Editing a nanobody against an Actinomyces NTP pyrophosphohydrolase

The target is an NTP pyrophosphohydrolase from Actinomyces, or possibly one domain of it. The site spans several strands and their neighboring loops and helices, with a mix of aromatic, polar and charged side chains.

Target sequence: HFALAVWALPDGMTHMDEVPESSPAQATYIQCGGSTKAMSVEIRVTHEDDSYEHYAVAREPVTDPAAWTTITWDNGGPEPFSLRPHPEEVFTGEQAAPVFRAYIEDGALPPAELLRRLDV

Starting nanobody: QVQLVESGGGLVQAGGSLRLSCAASGIDISFFHMAWYRQDPGKQRALVARIGLRNYTKYDDSVKGRFTISRDNAKNTVHLQMNSLKPEDTAVYYCNALLSFGGTEYWGQGTQVTVSS

Predicted starting complex, target first:
Amino acid sequence: HFALAVWALPDGMTHMDEVPESSPAQATYIQCGGSTKAMSVEIRVTHEDDSYEHYAVAREPVTDPAAWTTITWDNGGPEPFSLRPHPEEVFTGEQAAPVFRAYIEDGALPPAELLRRLDV
Amino acid sequence: QVQLVESGGGLVQAGGSLRLSCAASGIDISFFHMAWYRQDPGKQRALVARIGLRNYTKYDDSVKGRFTISRDNAKNTVHLQMNSLKPEDTAVYYCNALLSFGGTEYWGQGTQVTVSS
């Protein structure tokens, strides 16, 4: 499949099988989808009270909120999926790697100015 | 072509049980948040239950403890077990699939649940 997802592990756990199904950690993750030349990155954070935020990640602050582009990917179905990010929200694989590395190593999110709330 | 087909609705007396099923085709539900919504006449659809990629569930307060959502990725199906039904649960219930990335959304055609007093 063309999408990659990584779940944050709670402190003291080494595998998602250790995480209770009721834990918000089961719904807290980073994903990307697209191609190595053009992909989007999204982060979902779920809190202990079941509230959540879901973000599109940008490489730099969005300057024109009316400007959109299209990314497609295929996850095994008969038709590809598509999404409409802002141009600043399109990454190459090389550009996305540091965002994933920070998330995996530190649980770190990008600065708030690089996050756009999605209603998902 | 993507389809979500609901079944299992019907007429039941208060206190009874129903099990709704949603069979998906044209998508692999393992990449989708799956949900059941209800719609009352003249109102917008309201979330009843949602189940995420790793089985994290969220329920509307009015159904907690009575309804259970579950998914079977191997069979590409989602279920809603509805116990201790009340007349207030009467509604059309819709299966919903929301892609975990990018927000693509699909809806079923709905199944009627009627709970008589």

Residues are numbered sequentially along each chain, not by an antibody scheme. All edits are in the nanobody, whose binding loops are CDR1, CDR2 and CDR3. Every structure, and every verdict on whether an edit helps or hurts binding, is computed rather than measured.

1. What does Arg54Ser do in CDR2, where the arginine lies against target Trp7, Met16 and Gln26 and hydrogen-bonds to that glutamine? The mutant ranks worse than the starting design. It has no reliable pose, but serine is probably too short to reach those partners.

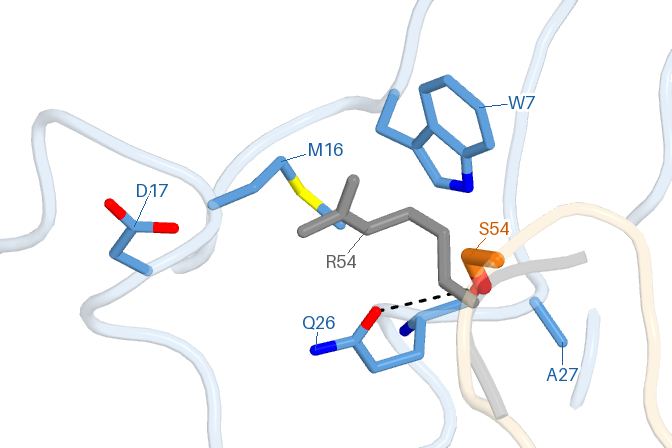
Arg54Ser near target Trp7, Met16 and Gln26, with the old side chain gray, the new one orange and target residues blue. Dashes in these pictures mark polar contacts in a single prediction; only those that persist from model to model count as bonds in the text.

2. How does Phe101Val fare, given that this CDR3 ring nestles among target residues including Gln31, Cys32, Glu42, Trp73 and Leu83? It comes out behind in the prediction. Its placement is uncertain, though a short, branched valine may leave this pocket underfilled.

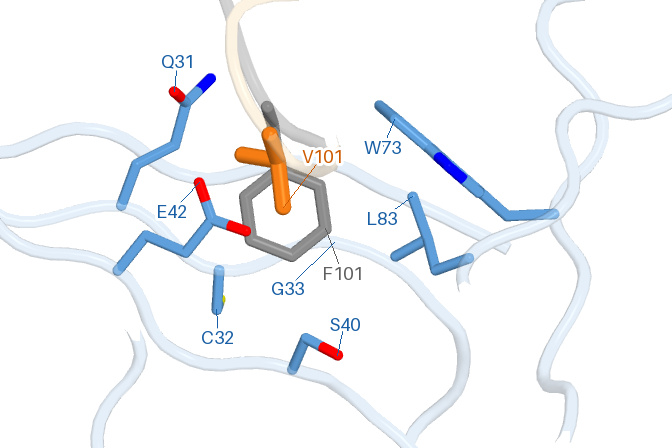
Phe101Val among target Gln31, Glu42, Trp73 and Leu83.

3. What about Gly102Tyr next door, where the backbone hydrogen-bonds to target Glu42? The edit is predicted to be deleterious. No dependable pose emerges; the loop may need glycine's small size or flexibility.

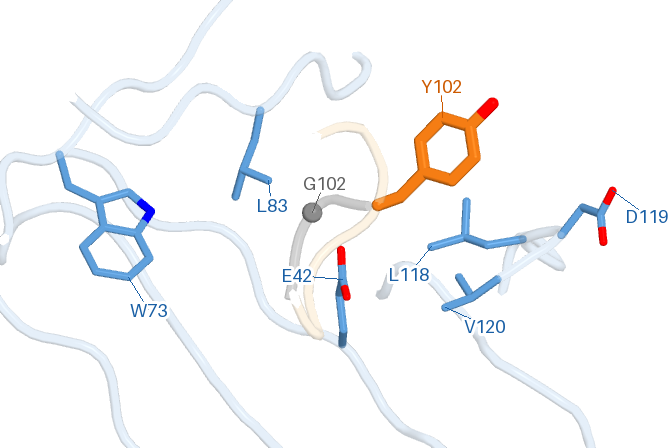
Gly102Tyr beside target Glu42, Leu83 and Leu118.

4. What happens when Leu53Tyr and Arg54His replace a leucine that grazes target Trp7 and the arginine that meets target Trp7, Met16 and Gln26? The pair underperforms in silico, leaving the starting design as the running best. The mutant cannot be placed with confidence. Losing arginine could explain both this result and that of Arg54Ser, but the tyrosine may share the blame.

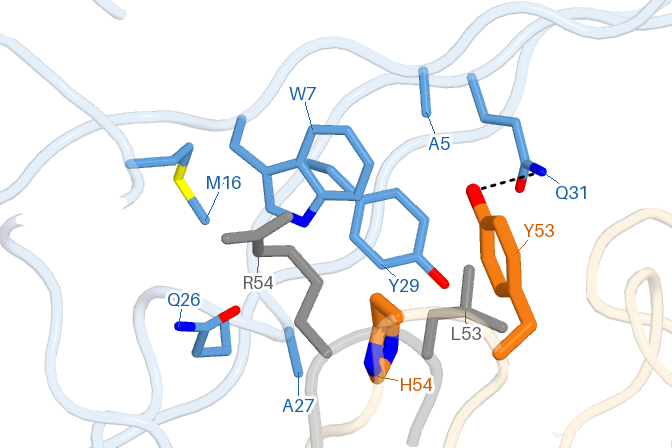
Leu53Tyr and Arg54His near target Trp7, Met16 and Gln26.

5. Does Gly52Glu matter, at a CDR2 position with no steady target contact? It ranks far better and becomes the running best. Glu52 forms a salt bridge with target Arg44, which likely drives the gain by giving that positive charge a partner. The edit wins even though binder Lys58 now sits near Arg44, binder His33 loses its hydrogen bond to target Tyr29, and binder Phe101 leaves target Val41.

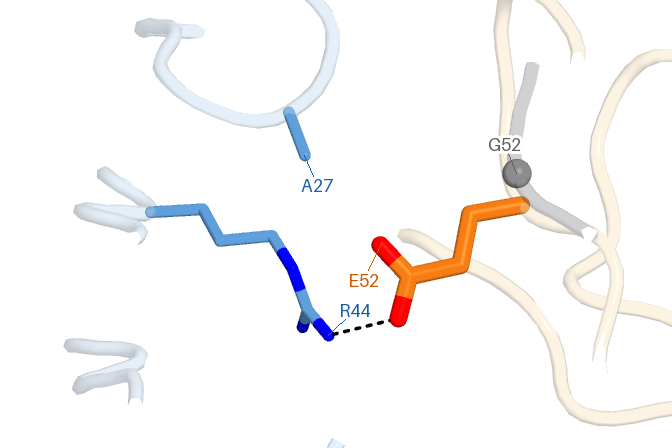
Gly52Glu with target Ala27 and Arg44.

6. What comes of Arg50Thr, which removes a positive charge close to target Arg44? The edit is predicted to be neutral and is not kept. Thr50 makes no lasting target contact, and any relief of repulsion seems too small to count.

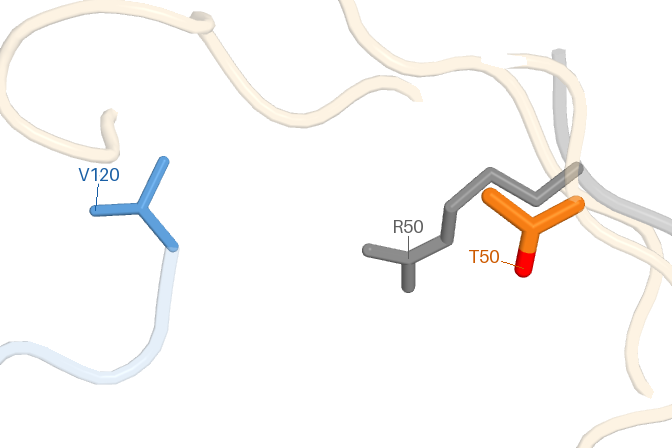
Arg50Thr with target Val120.

7. How does Leu99Ala do in CDR3, where the leucine rests on target Phe81? It comes out far behind in the prediction. Alanine only brushes the ring, and although binder His33 regains its bond to target Tyr29, that apparently cannot replace the lost hydrophobic packing.

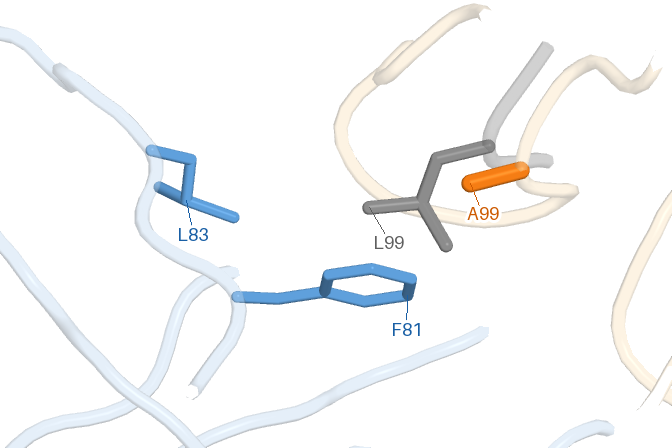
Leu99Ala beside target Phe81 and Leu83.

8. What does Tyr56Leu change, when the tyrosine lies along target Ser22, Ser23, Pro24, Gln26, Ala27 and Thr46 and hydrogen-bonds to target Asp50? The mutant ranks worse. Of those partners, leucine keeps only Ser22. Binder Leu53 also slips off target Trp7. New hydrogen bonds from binder Arg50 and Lys58 to the target backbone seem a poor trade for the broad ring and its hydroxyl.

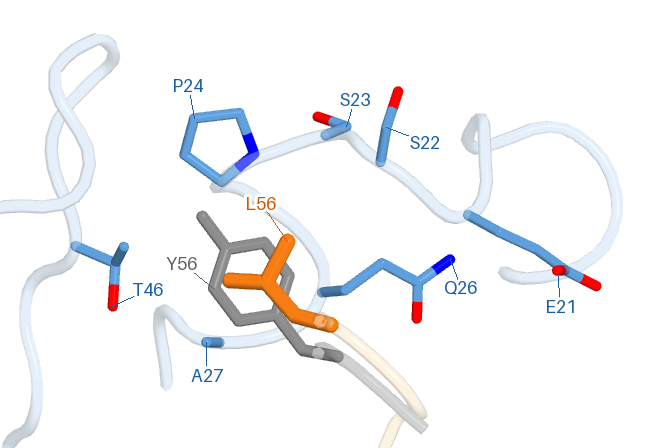
Tyr56Leu near target Ser22, Pro24 and Thr46.

9. And Phe31Tyr, which adds a hydroxyl to a CDR1 ring that leans on target Phe81? It ranks about level with the running best, which stays. Tyrosine keeps that contact and adds target Asn75, suggesting that either ring serves.

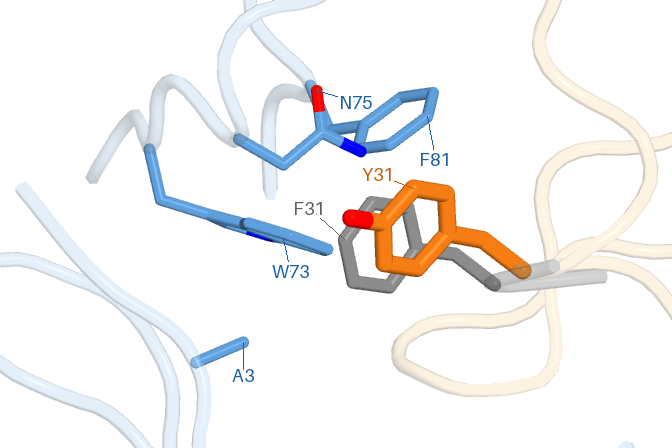
Phe31Tyr with target Trp73, Asn75 and Phe81.

10. Where does Gly26Ala land, at a CDR1 glycine that just skims target Pro78? The prediction is essentially a tie, and the edit is dropped. Alanine finds no steady partner, as might be expected at the rim of the interface. A hydrogen bond from binder Lys58 to the backbone of target Asp50 appears without evident benefit.

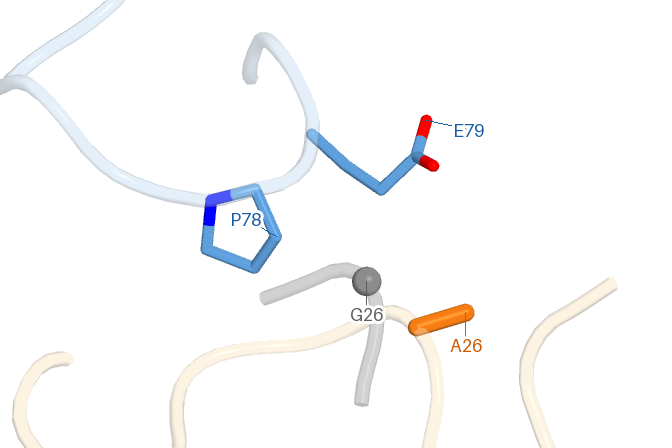
Gly26Ala near target Pro78 and Glu79.

11. How do Tyr56Trp and Ser100Lys fare together, replacing the tyrosine bonded to target Asp50 and a serine in light contact with target Tyr29, Gln31, Glu42, His54 and Val120? They underperform badly in silico. No trustworthy pose results. Either larger side chain could crowd the interface, and their effects cannot be separated.

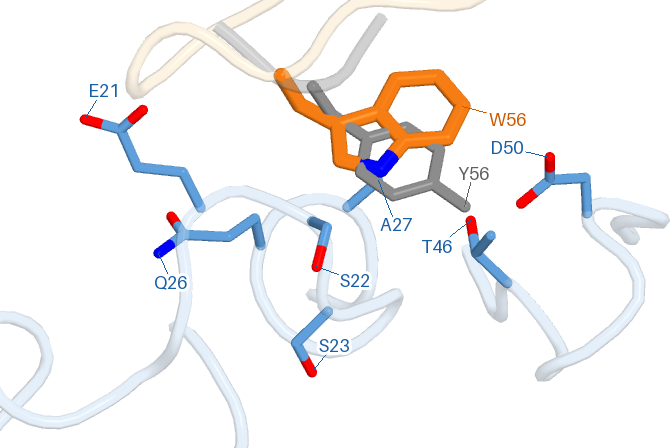
Tyr56Trp beside target Ser22, Thr46 and Asp50.

12. What follows from Asn55Trp with Thr104Val, where the old residues only graze target Glu21 and Ser82, respectively? This mutant ranks far worse. Trp55 settles against Glu21, Val104 still hardly meets Ser82, and binder Arg54 loses its packing against target Gln26. The tryptophan may disturb its neighbor, but the contacts do not clearly explain so large a drop.

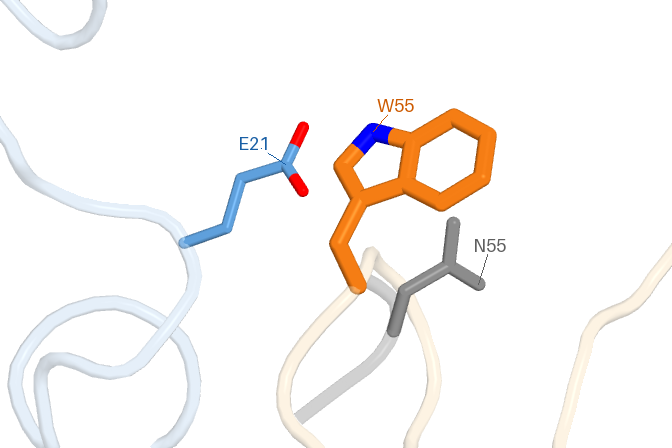
Asn55Trp with target Glu21.

13. What about Arg50Asn plus Gly102Leu, changing the arginine near target Arg44 and the glycine whose backbone bonds to target Glu42? The combination is predicted to be deleterious. Asn50 has no steady contact, while Leu102 touches target Glu42, Ala56, Leu83 and Leu118 and makes a backbone hydrogen bond with target Arg84. The pose shifts and other hydrogen bonds form, but binder Leu98 loses target Val120, and binder Phe101 loses target Gln31 and Cys32. Since Arg50Thr is neutral, bulk at position 102 is the likelier cause.

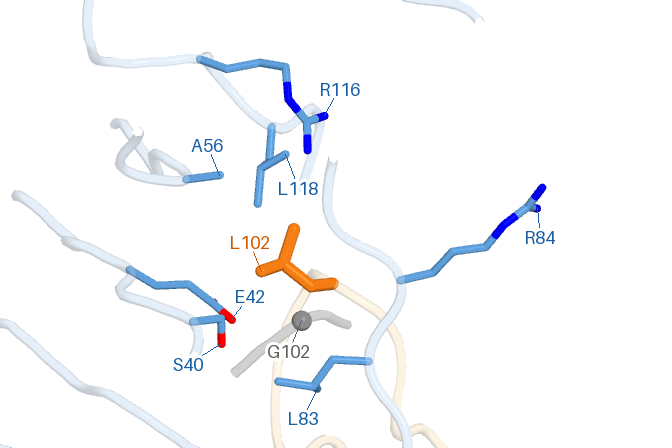
Gly102Leu among target Glu42, Leu83, Arg84 and Leu118.

14. What does Phe101Ala do, taking the ring out of the pocket lined by target Gln31, Cys32, Glu42, Trp73 and Leu83? It falls far behind in the prediction. The pose is unresolved, but a lone methyl group presumably leaves most of the space empty.

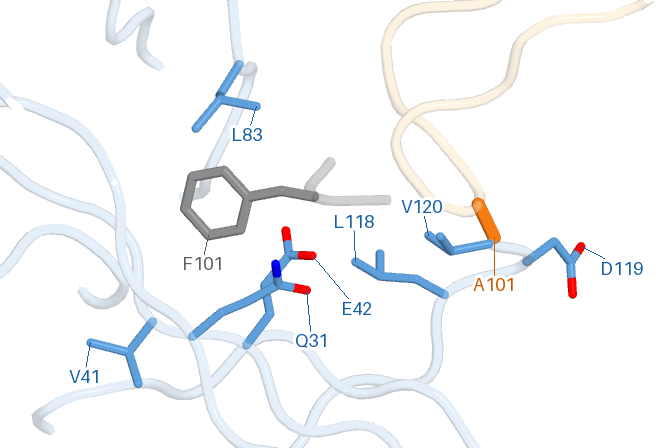
Phe101Ala laid onto the earlier design's pose, with target Gln31, Glu42 and Leu83.

15. How does Tyr106Asn turn out, at a CDR3 residue in faint contact with target Glu79? It performs about the same in silico and is not carried forward. Asparagine has no consistent target contact, so the ring probably contributes little.

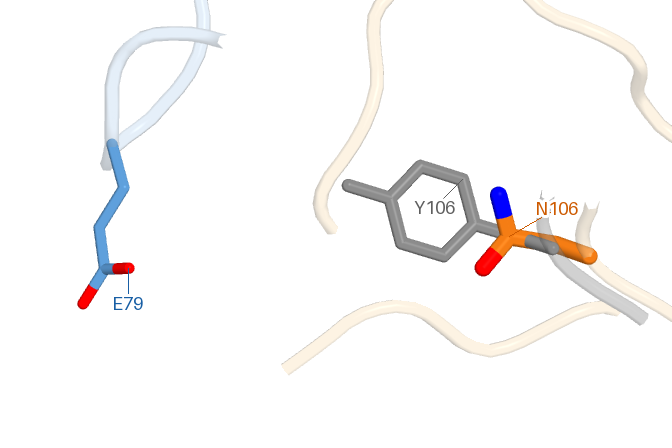
Tyr106Asn near target Glu79.

16. What happens with Leu98Met and Phe101Leu, where the leucine rests on target Val120 and the phenylalanine occupies the pocket by target Trp73? The pair ranks better and becomes the running best. Met98 stays on Val120, while Leu101 keeps target Gln31, Cys32, Glu42, Trp73 and Leu83 and gives up Gly33 and Ser40. Leucine reaches farther than valine or alanine and may fill the pocket well enough, though neither edit can be credited alone.

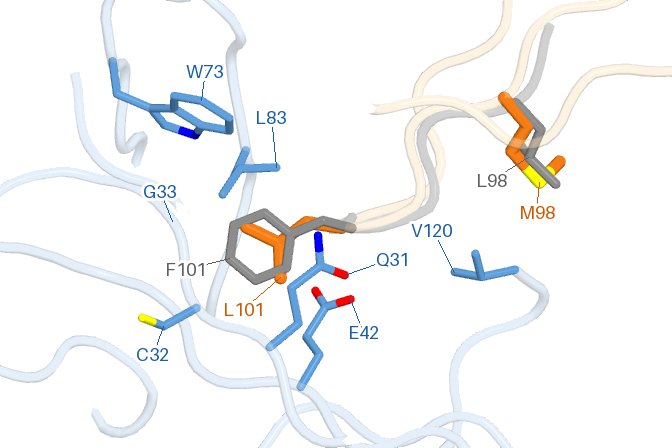
Leu98Met and Phe101Leu with target Gln31, Trp73, Leu83 and Val120.

The overall best design carries Gly52Glu, Leu98Met and Phe101Leu. It ranks far better than the start, and its interface is predicted with moderate confidence.

Final sequence: QVQLVESGGGLVQAGGSLRLSCAASGIDISFFHMAWYRQDPGKQRALVARIELRNYTKYDDSVKGRFTISRDNAKNTVHLQMNSLKPEDTAVYYCNAMLSLGGTEYWGQGTQVTVSS

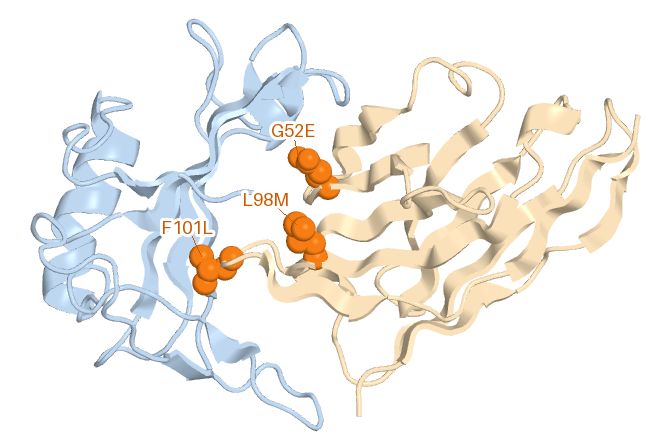
The whole final complex, with the target pale blue, the binder pale orange and side chains that differ from the start as orange spheres.

In CDR2, the predictions favor glutamate at binder position 52, opposite target Arg44. They also favor a long arginine at 54, reaching target Trp7, Met16 and Gln26, and a tyrosine at 56, covering the stretch around target Pro24 and bonding to Asp50.

In CDR3, they favor sizable hydrophobic side chains: leucine at 99 against target Phe81, and leucine or phenylalanine at 101 beside target Trp73 and Leu83. The best combination pairs binder Leu101 with Met98, which rests on target Val120. Glycine is preferred at 102, where the backbone meets target Glu42.

The predictions argue against shortening binder residues 54 or 99, trading Tyr56 for leucine, cutting 101 down to valine or alanine, and adding bulk at 102, where new contacts may come at the cost of established ones.